Q: What surface does the antibody cover on this bacterial HotDog ACOT-type domain-containing protein?

A: A stretch of strands and neighbouring loops, mixing polar and hydrophobic side chains. All structures and binding effects here are predictions from modelled interfaces, not measurements.

Q: The target is: MAKKELVIKVVAMPRDINPDGDMFGGWILSQMDLAAYLHVRKHTRARVVTVAIDNIVFHHPVFIGDCLICYAITEKIGRTSITVKIDVIVERKEGHAQQQVTEGRFTFVAIGEDKKPVPLING

The starting antibody Fv, numbered sequentially along each chain, is: VH: EVQLQESGAELMKPGASVKISCKATGYSFTFPQIEWIKQRPGHSLEWIGEIMEALDKFYYNEKVKGKVTFTADASSNTAYMQLSSLTSEDSAVYYCARTLNGQEYWGQGTTLTVSS VL: DIELTQSPATLSVTPGDSVSLSCRASQSVSRLLHWYQQKSHESPRLLIKYTKRRESGIPSRFSGSGSGTDFTLSINSVETEDFGVYFCQQQYNKPYTFGGGTKLDIK

Folding the sequences together gives this model.
Amino acid sequence: MAKKELVIKVVAMPRDINPDGDMFGGWILSQMDLAAYLHVRKHTRARVVTVAIDNIVFHHPVFIGDCLICYAITEKIGRTSITVKIDVIVERKEGHAQQQVTEGRFTFVAIGEDKKPVPLING
Amino acid sequence: EVQLQESGAELMKPGASVKISCKATGYSFTFPQIEWIKQRPGHSLEWIGEIMEALDKFYYNEKVKGKVTFTADASSNTAYMQLSSLTSEDSAVYYCARTLNGQEYWGQGTTLTVSS
Amino acid sequence: DIELTQSPATLSVTPGDSVSLSCRASQSVSRLLHWYQQKSHESPRLLIKYTKRRESGIPSRFSGSGSGTDFTLSINSVETEDFGVYFCQQQYNKPYTFGGGTKLDIK
Repeated sequence: MAKKELVIKVVAMPRDINPDGDMFGGWILSQMDLAAYLHVRKHTRARVVTVAIDNIVFHHPVFIGDCLICYAITEKIGRTSITVKIDVIVERKEGHAQQQVTEGRFTFVAIGEDKKPVPLING
Repeated sequence: EVQLQESGAELMKPGASVKISCKATGYSFTFPQIEWIKQRPGHSLEWIGEIMEALDKFYYNEKVKGKVTFTADASSNTAYMQLSSLTSEDSAVYYCARTLNGQEYWGQGTTLTVSS
Repeated sequence: DIELTQSPATLSVTPGDSVSLSCRASQSVSRLLHWYQQKSHESPRLLIKYTKRRESGIPSRFSGSGSGTDFTLSINSVETEDFGVYFCQQQYNKPYTFGGGTKLDIK
């Protein structure tokens, strides 16, 4: 059974808020993508690119000052591709509450210098 | 359609143990944080605790420590709450609740009656 | 534990009246306060989250306001389907306590 990896822990800063005062979903997605990429880098030296993002769900808002924490776990490993599930937790700025706010699945493909798919592990 | 289905009503004797289930249907790709709430007749709602599968953590109200044990089966989208050493004060309706895609869902409630 | 004090305990009104229900916290809960409605023999239903955000499907006659320690649920032009018990809950610090409830009765 693969263990979930804590990959990113970052404070939500004001520069990425939406008009309603919540953090942009796009910013949250960028943190998730970065976390998924960093997780994948532990499994391959190949250059990887994000090819799909699936099942993104935003359960709760993220507020300015919240500590956003991304956990990663590998769900699927193919010959040239890898899918990582990212779970996003916040520790609220005030108080001690933790909330599961978002999750999603990120699929990467290993690519060569010609940008065509290659095996994740070169033999 | 998303639903939380709790196990059926229970009539128990003092000192026994019971396990209440909460199964989510209508989705299968995620296991959101789930909370348990107790309501005794004529009383307000009491937060019992929560399961955060993403953190592999269970949080309990200190008032129920030693009484309540949570488990979860993410593959069946089912959470469990076990109550041990039952007393008449455990007679209540027990709810599970979780939020999916910005919408909060509640189970129908499990009525537990502990005969004294 | 954070105590939430709701007032009044019971409020009797005629359909069409506008009402305000109070919830006061023993310490600041920021804006992490939610409002629930519970009708007889039913599960609680989330109405307002994070002080003022209506849950999907909740009529616009429900609104929330306040911050810190003093919060209000307002119902403009009460309808017969609105009678029941209303609870506030804080999600600032565990345990996530509920208030004692305000019963909204037909006059």

What do heavy-chain A54V and light-chain K94Y do?

A: They are expected to enhance affinity, and this variant becomes the working design. Heavy-chain V54 keeps alanine's contact with target D87 and also reaches Q100. Light-chain K94 has no steady partner, whereas tyrosine rests against target A97 and hydrogen-bonds to the Q98 backbone. Either change could be responsible.

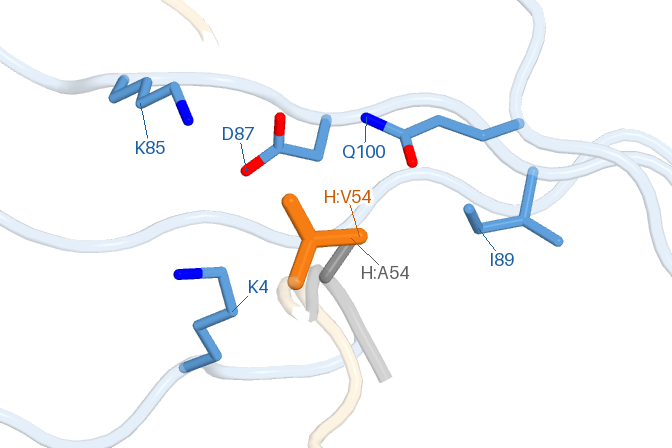
Heavy-chain A54V near target D87 and Q100, with the old side chain gray, the new one orange and target residues blue. Throughout, dashed lines are the polar contacts of just the one model drawn; the text follows the consensus of the predictions, so the two can differ.

Q: What about light-chain R31Y and R53K?

A: The modelled interface deteriorates. Tyrosine keeps arginine's contact with target F63 and adds E94. Lysine, though still positive, loses the salt bridge to target D22 and lies against F63, which may explain the cost.

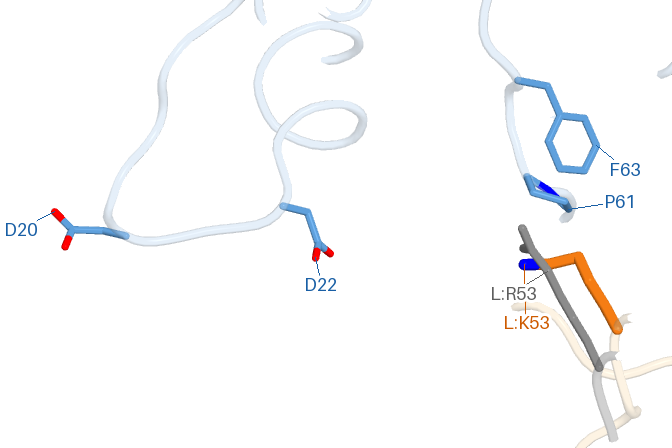
Light-chain R53K near target D22 and F63.

Q: And light-chain R31Y with heavy-chain L55W?

A: This pair is expected to reduce affinity sharply. Light-chain Y31 again reaches target E94. Tryptophan extends leucine's contacts with target Y71 and I89 to I69 and Q98, but heavy-chain F31, Q33 and V54 each lose a contact with target Q100. The bulky ring may displace its neighbours.

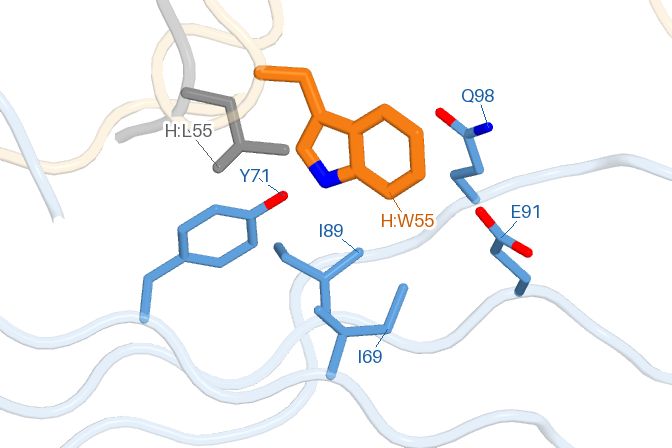
Heavy-chain L55W among target I69, Y71, I89 and Q98.

Q: How do heavy-chain F29S, F31I and G102M fare?

A: The modelled interface deteriorates. Serine gives up phenylalanine's packing against target N55 and V57 and its backbone hydrogen bond to R105. Isoleucine loses the backbone bond to target Q100. Methionine keeps glycine's backbone bonds and adds packing along target F58 to P61. The losses seem to outweigh that gain.

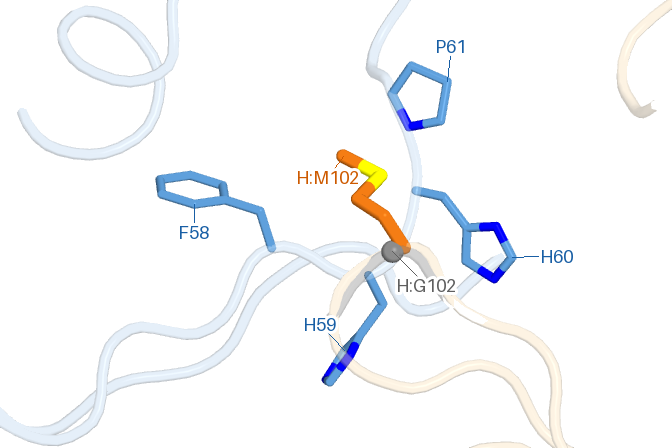
Heavy-chain G102M beside target F58, H59, H60 and P61.

Q: What happens with heavy-chain V54I and N101I?

A: They are expected to reduce affinity greatly. Heavy-chain I101 keeps asparagine's contacts with target V57 and H59. Heavy-chain I54 gains target K4, Y71 and I89 but leaves Q100, with which heavy-chain F31 and Q33 also lose contacts. Even slightly more bulk may unsettle this spot, although burying isoleucine in place of asparagine could matter too.

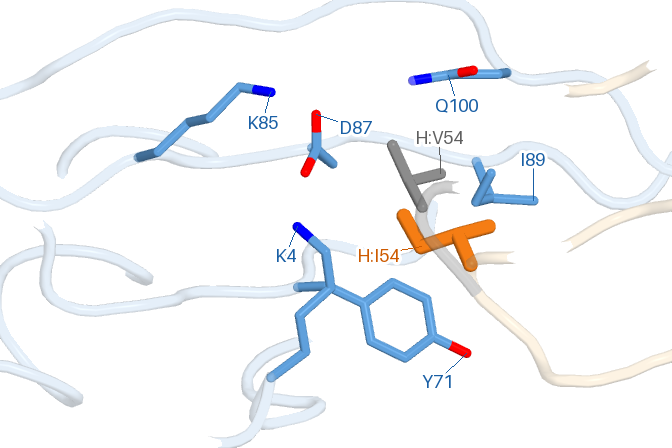
Heavy-chain V54I near target K4, Y71, D87, I89 and Q100.

Q: And heavy-chain V54T with L55Y?

A: The modelled interface deteriorates. Threonine, valine's polar counterpart, leaves target D87 and Q100 for K4. Tyrosine keeps leucine's partners, adds target D87 and hydrogen-bonds to Q100. Heavy-chain F31 and Q33 again lose contacts with target Q100, so the new bond may be a poor trade.

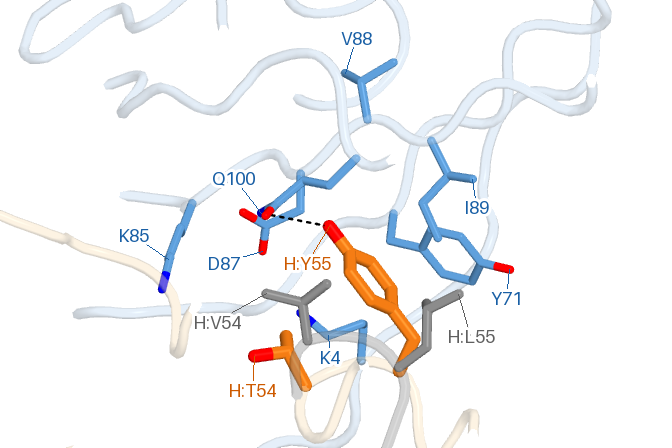
Heavy-chain V54T and L55Y near target K4, Y71, D87, I89 and Q100.

Q: What of heavy-chain L55I and G102M with light-chain Y92S?

A: The modelled interface improves, and all three enter the working design. Isoleucine retains target Y71 and I89, while methionine adds packing along F58 to P61 where glycine has no side chain. Serine trades tyrosine's contacts with target E94 for hydrogen bonds to the G95 and A97 backbone, and light-chain S28 picks up E94. A smaller residue may let the backbones approach, but no change is tested alone.

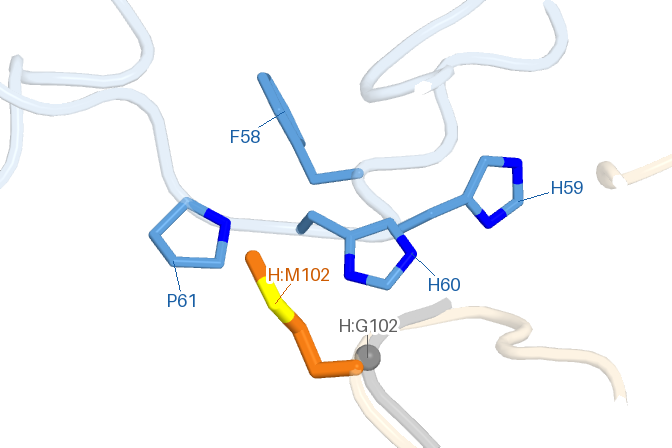
Heavy-chain G102M with target F58 through P61.

Q: How about heavy-chain F29W and light-chain S30N?

A: Predicted affinity is about the same, so the working design stays. Tryptophan exchanges contacts with target N55 and R105 for V57, and asparagine touches target E94 as serine does.

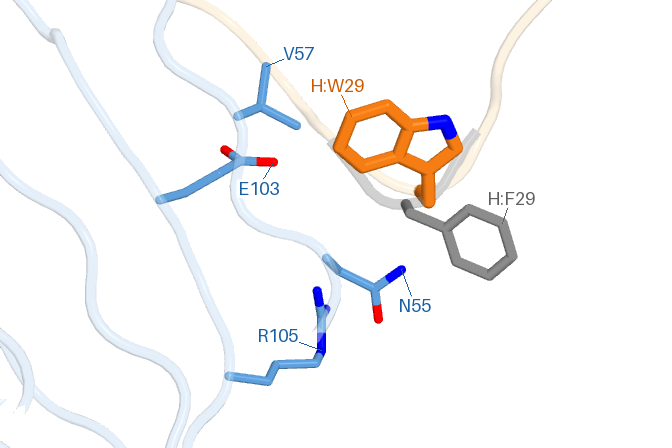
Heavy-chain F29W near target N55, V57 and R105.

Q: And heavy-chain M52I with light-chain Y96R?

A: They are expected to enhance affinity and join the working design. Isoleucine keeps target Q98 but drops Q99. Arginine keeps tyrosine's hydrogen bond to the target Q98 backbone but drops A97. Light-chain S92 gains a backbone bond to target H96, yet the contacts do not clearly explain the improvement.

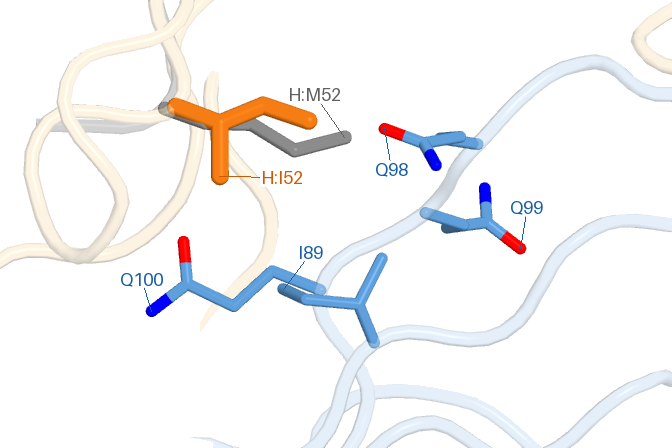
Heavy-chain M52I near target Q98 and Q99.

Q: What do heavy-chain N101H and light-chain S28R and S92Y do?

A: The modelled interface deteriorates. Histidine preserves the contacts with target V57 and H59, and arginine turns a hydrogen bond with target E94 into a salt bridge. Tyrosine lies against target E94 and G95 and bonds to the E94 backbone, but forfeits serine's bonds to G95, H96 and A97, plausibly the greater loss.

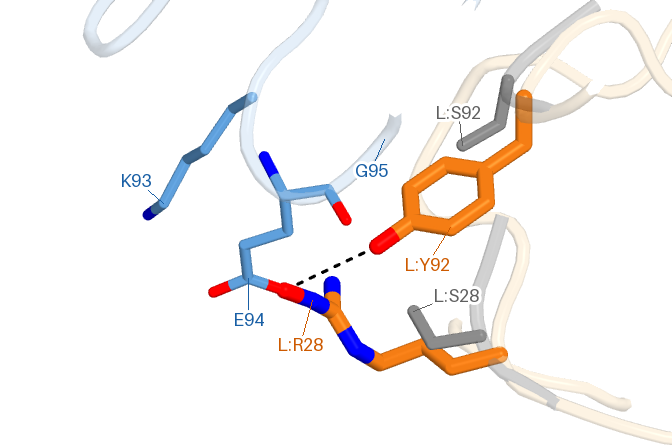
Light-chain S92Y and S28R near target E94 and G95.

Q: What about heavy-chain V54G and K57R with light-chain Y50D?

A: This variant is expected to reduce affinity. Glycine replaces packing against target D87 and Q100 with a backbone bond to K4. Arginine, like lysine, only grazes the target. Aspartate keeps target F63 but loses tyrosine's contact with P61 and hydrogen bonds to H60 and Q99. Both shortened side chains probably leave gaps.

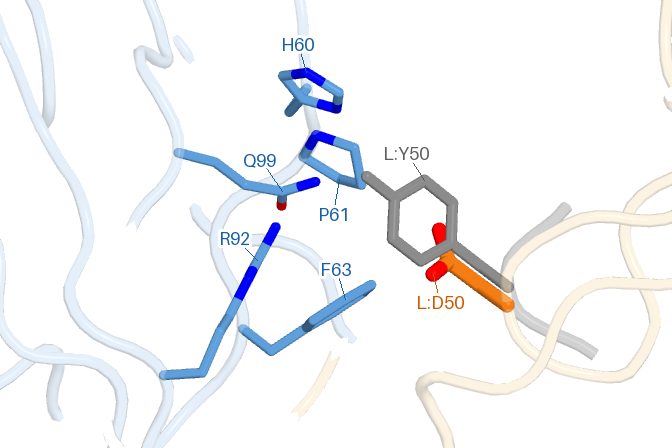
Light-chain Y50D near target H60, P61, F63 and Q99.

Q: And heavy-chain F29S with light-chain S30G?

A: The modelled interface is essentially as good as before, and the working design stands. Heavy-chain S29 loses the backbone bond to target R105, while glycine, like the serine it replaces, only brushes target E94. Neither side chain seems important in this design.

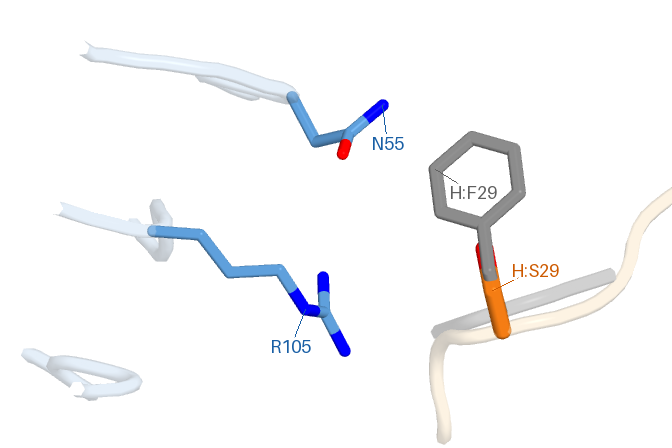
Heavy-chain F29S near target N55 and R105.

Q: How do heavy-chain P32Q and L100S fare with light-chain S92G?

A: They are expected to reduce affinity. Glutamine loses proline's packing against target H59. Serine hydrogen-bonds to that histidine, which leucine hardly touches, but heavy-chain N101 loses its own bond there. Glycine keeps backbone bonds to target G95 and A97 but loses H96. Either disturbed patch could account for the result.

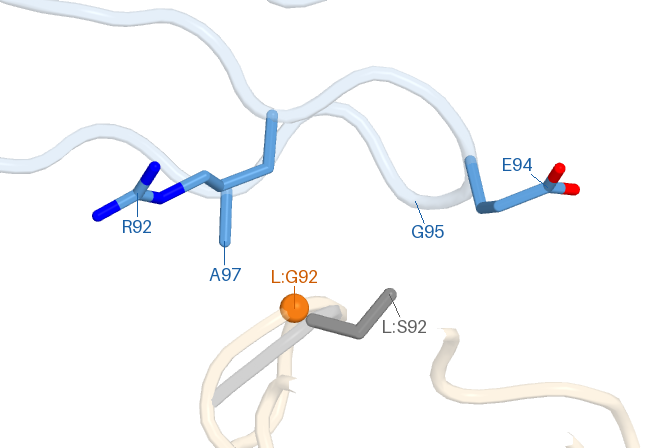
Light-chain S92G near target G95 and A97.

Q: And light-chain Y50K with Y94F?

A: The modelled interface deteriorates. Lysine keeps target F63 and forms a salt bridge with D22, but gives up H60, P61 and Q99. Phenylalanine keeps target A97 but, lacking a hydroxyl, loses the bond to the Q98 backbone. Both tyrosines seem useful for combining packing with hydrogen bonding.

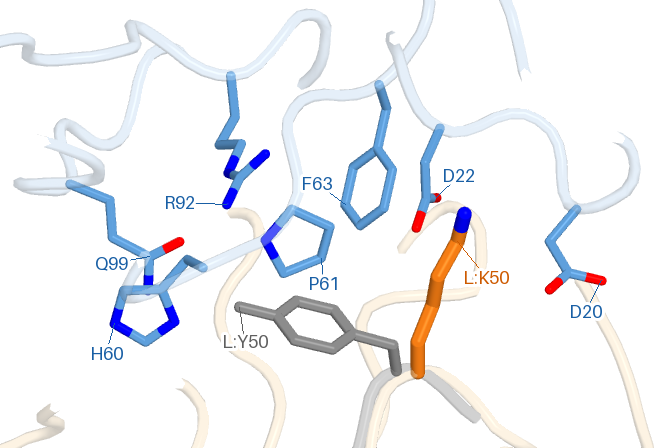
Light-chain Y50K near target D22, H60, P61, F63 and Q99.

Q: Which design comes out best?

A: The one carrying heavy-chain M52I, A54V, L55I and G102M with light-chain Y92S, K94Y and Y96R. Its modelled interface is confidently predicted and improves greatly on the start: VH: EVQLQESGAELMKPGASVKISCKATGYSFTFPQIEWIKQRPGHSLEWIGEIIEVIDKFYYNEKVKGKVTFTADASSNTAYMQLSSLTSEDSAVYYCARTLNMQEYWGQGTTLTVSS VL: DIELTQSPATLSVTPGDSVSLSCRASQSVSRLLHWYQQKSHESPRLLIKYTKRRESGIPSRFSGSGSGTDFTLSINSVETEDFGVYFCQQQSNYPRTFGGGTKLDIK

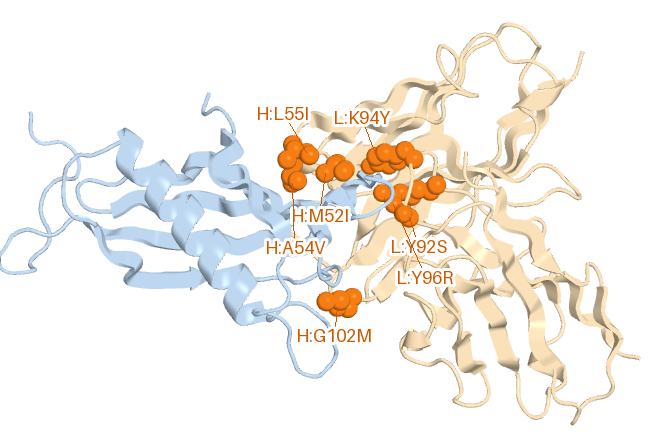
The whole final complex, with the target pale blue, the binder pale orange and side chains that differ from the start as orange spheres.

Q: What does this target want from a binder?

A: The predictions favor hydrogen bonds along target G95 to Q100, with serine at light-chain 92, tyrosine at 94, arginine at 96, and heavy-chain F31 and Q33 holding target Q100. Around target Y71, D87 and I89, they favor compact aliphatic side chains: valine at heavy-chain 54 and isoleucine at 55. Target F58 to F63 suits heavy-chain P32 and M102 and light-chain Y50, while target D22 pairs with light-chain R53. Heavy-chain 29 and light-chain 30 appear tolerant.

The predictions disfavor variants with aromatics at heavy-chain 55, departures from valine at heavy-chain 54, or a charge at light-chain 50. Since changes always come in groups, these preferences are inferences, but new contacts repeatedly fail to pay when existing hydrogen bonds are lost.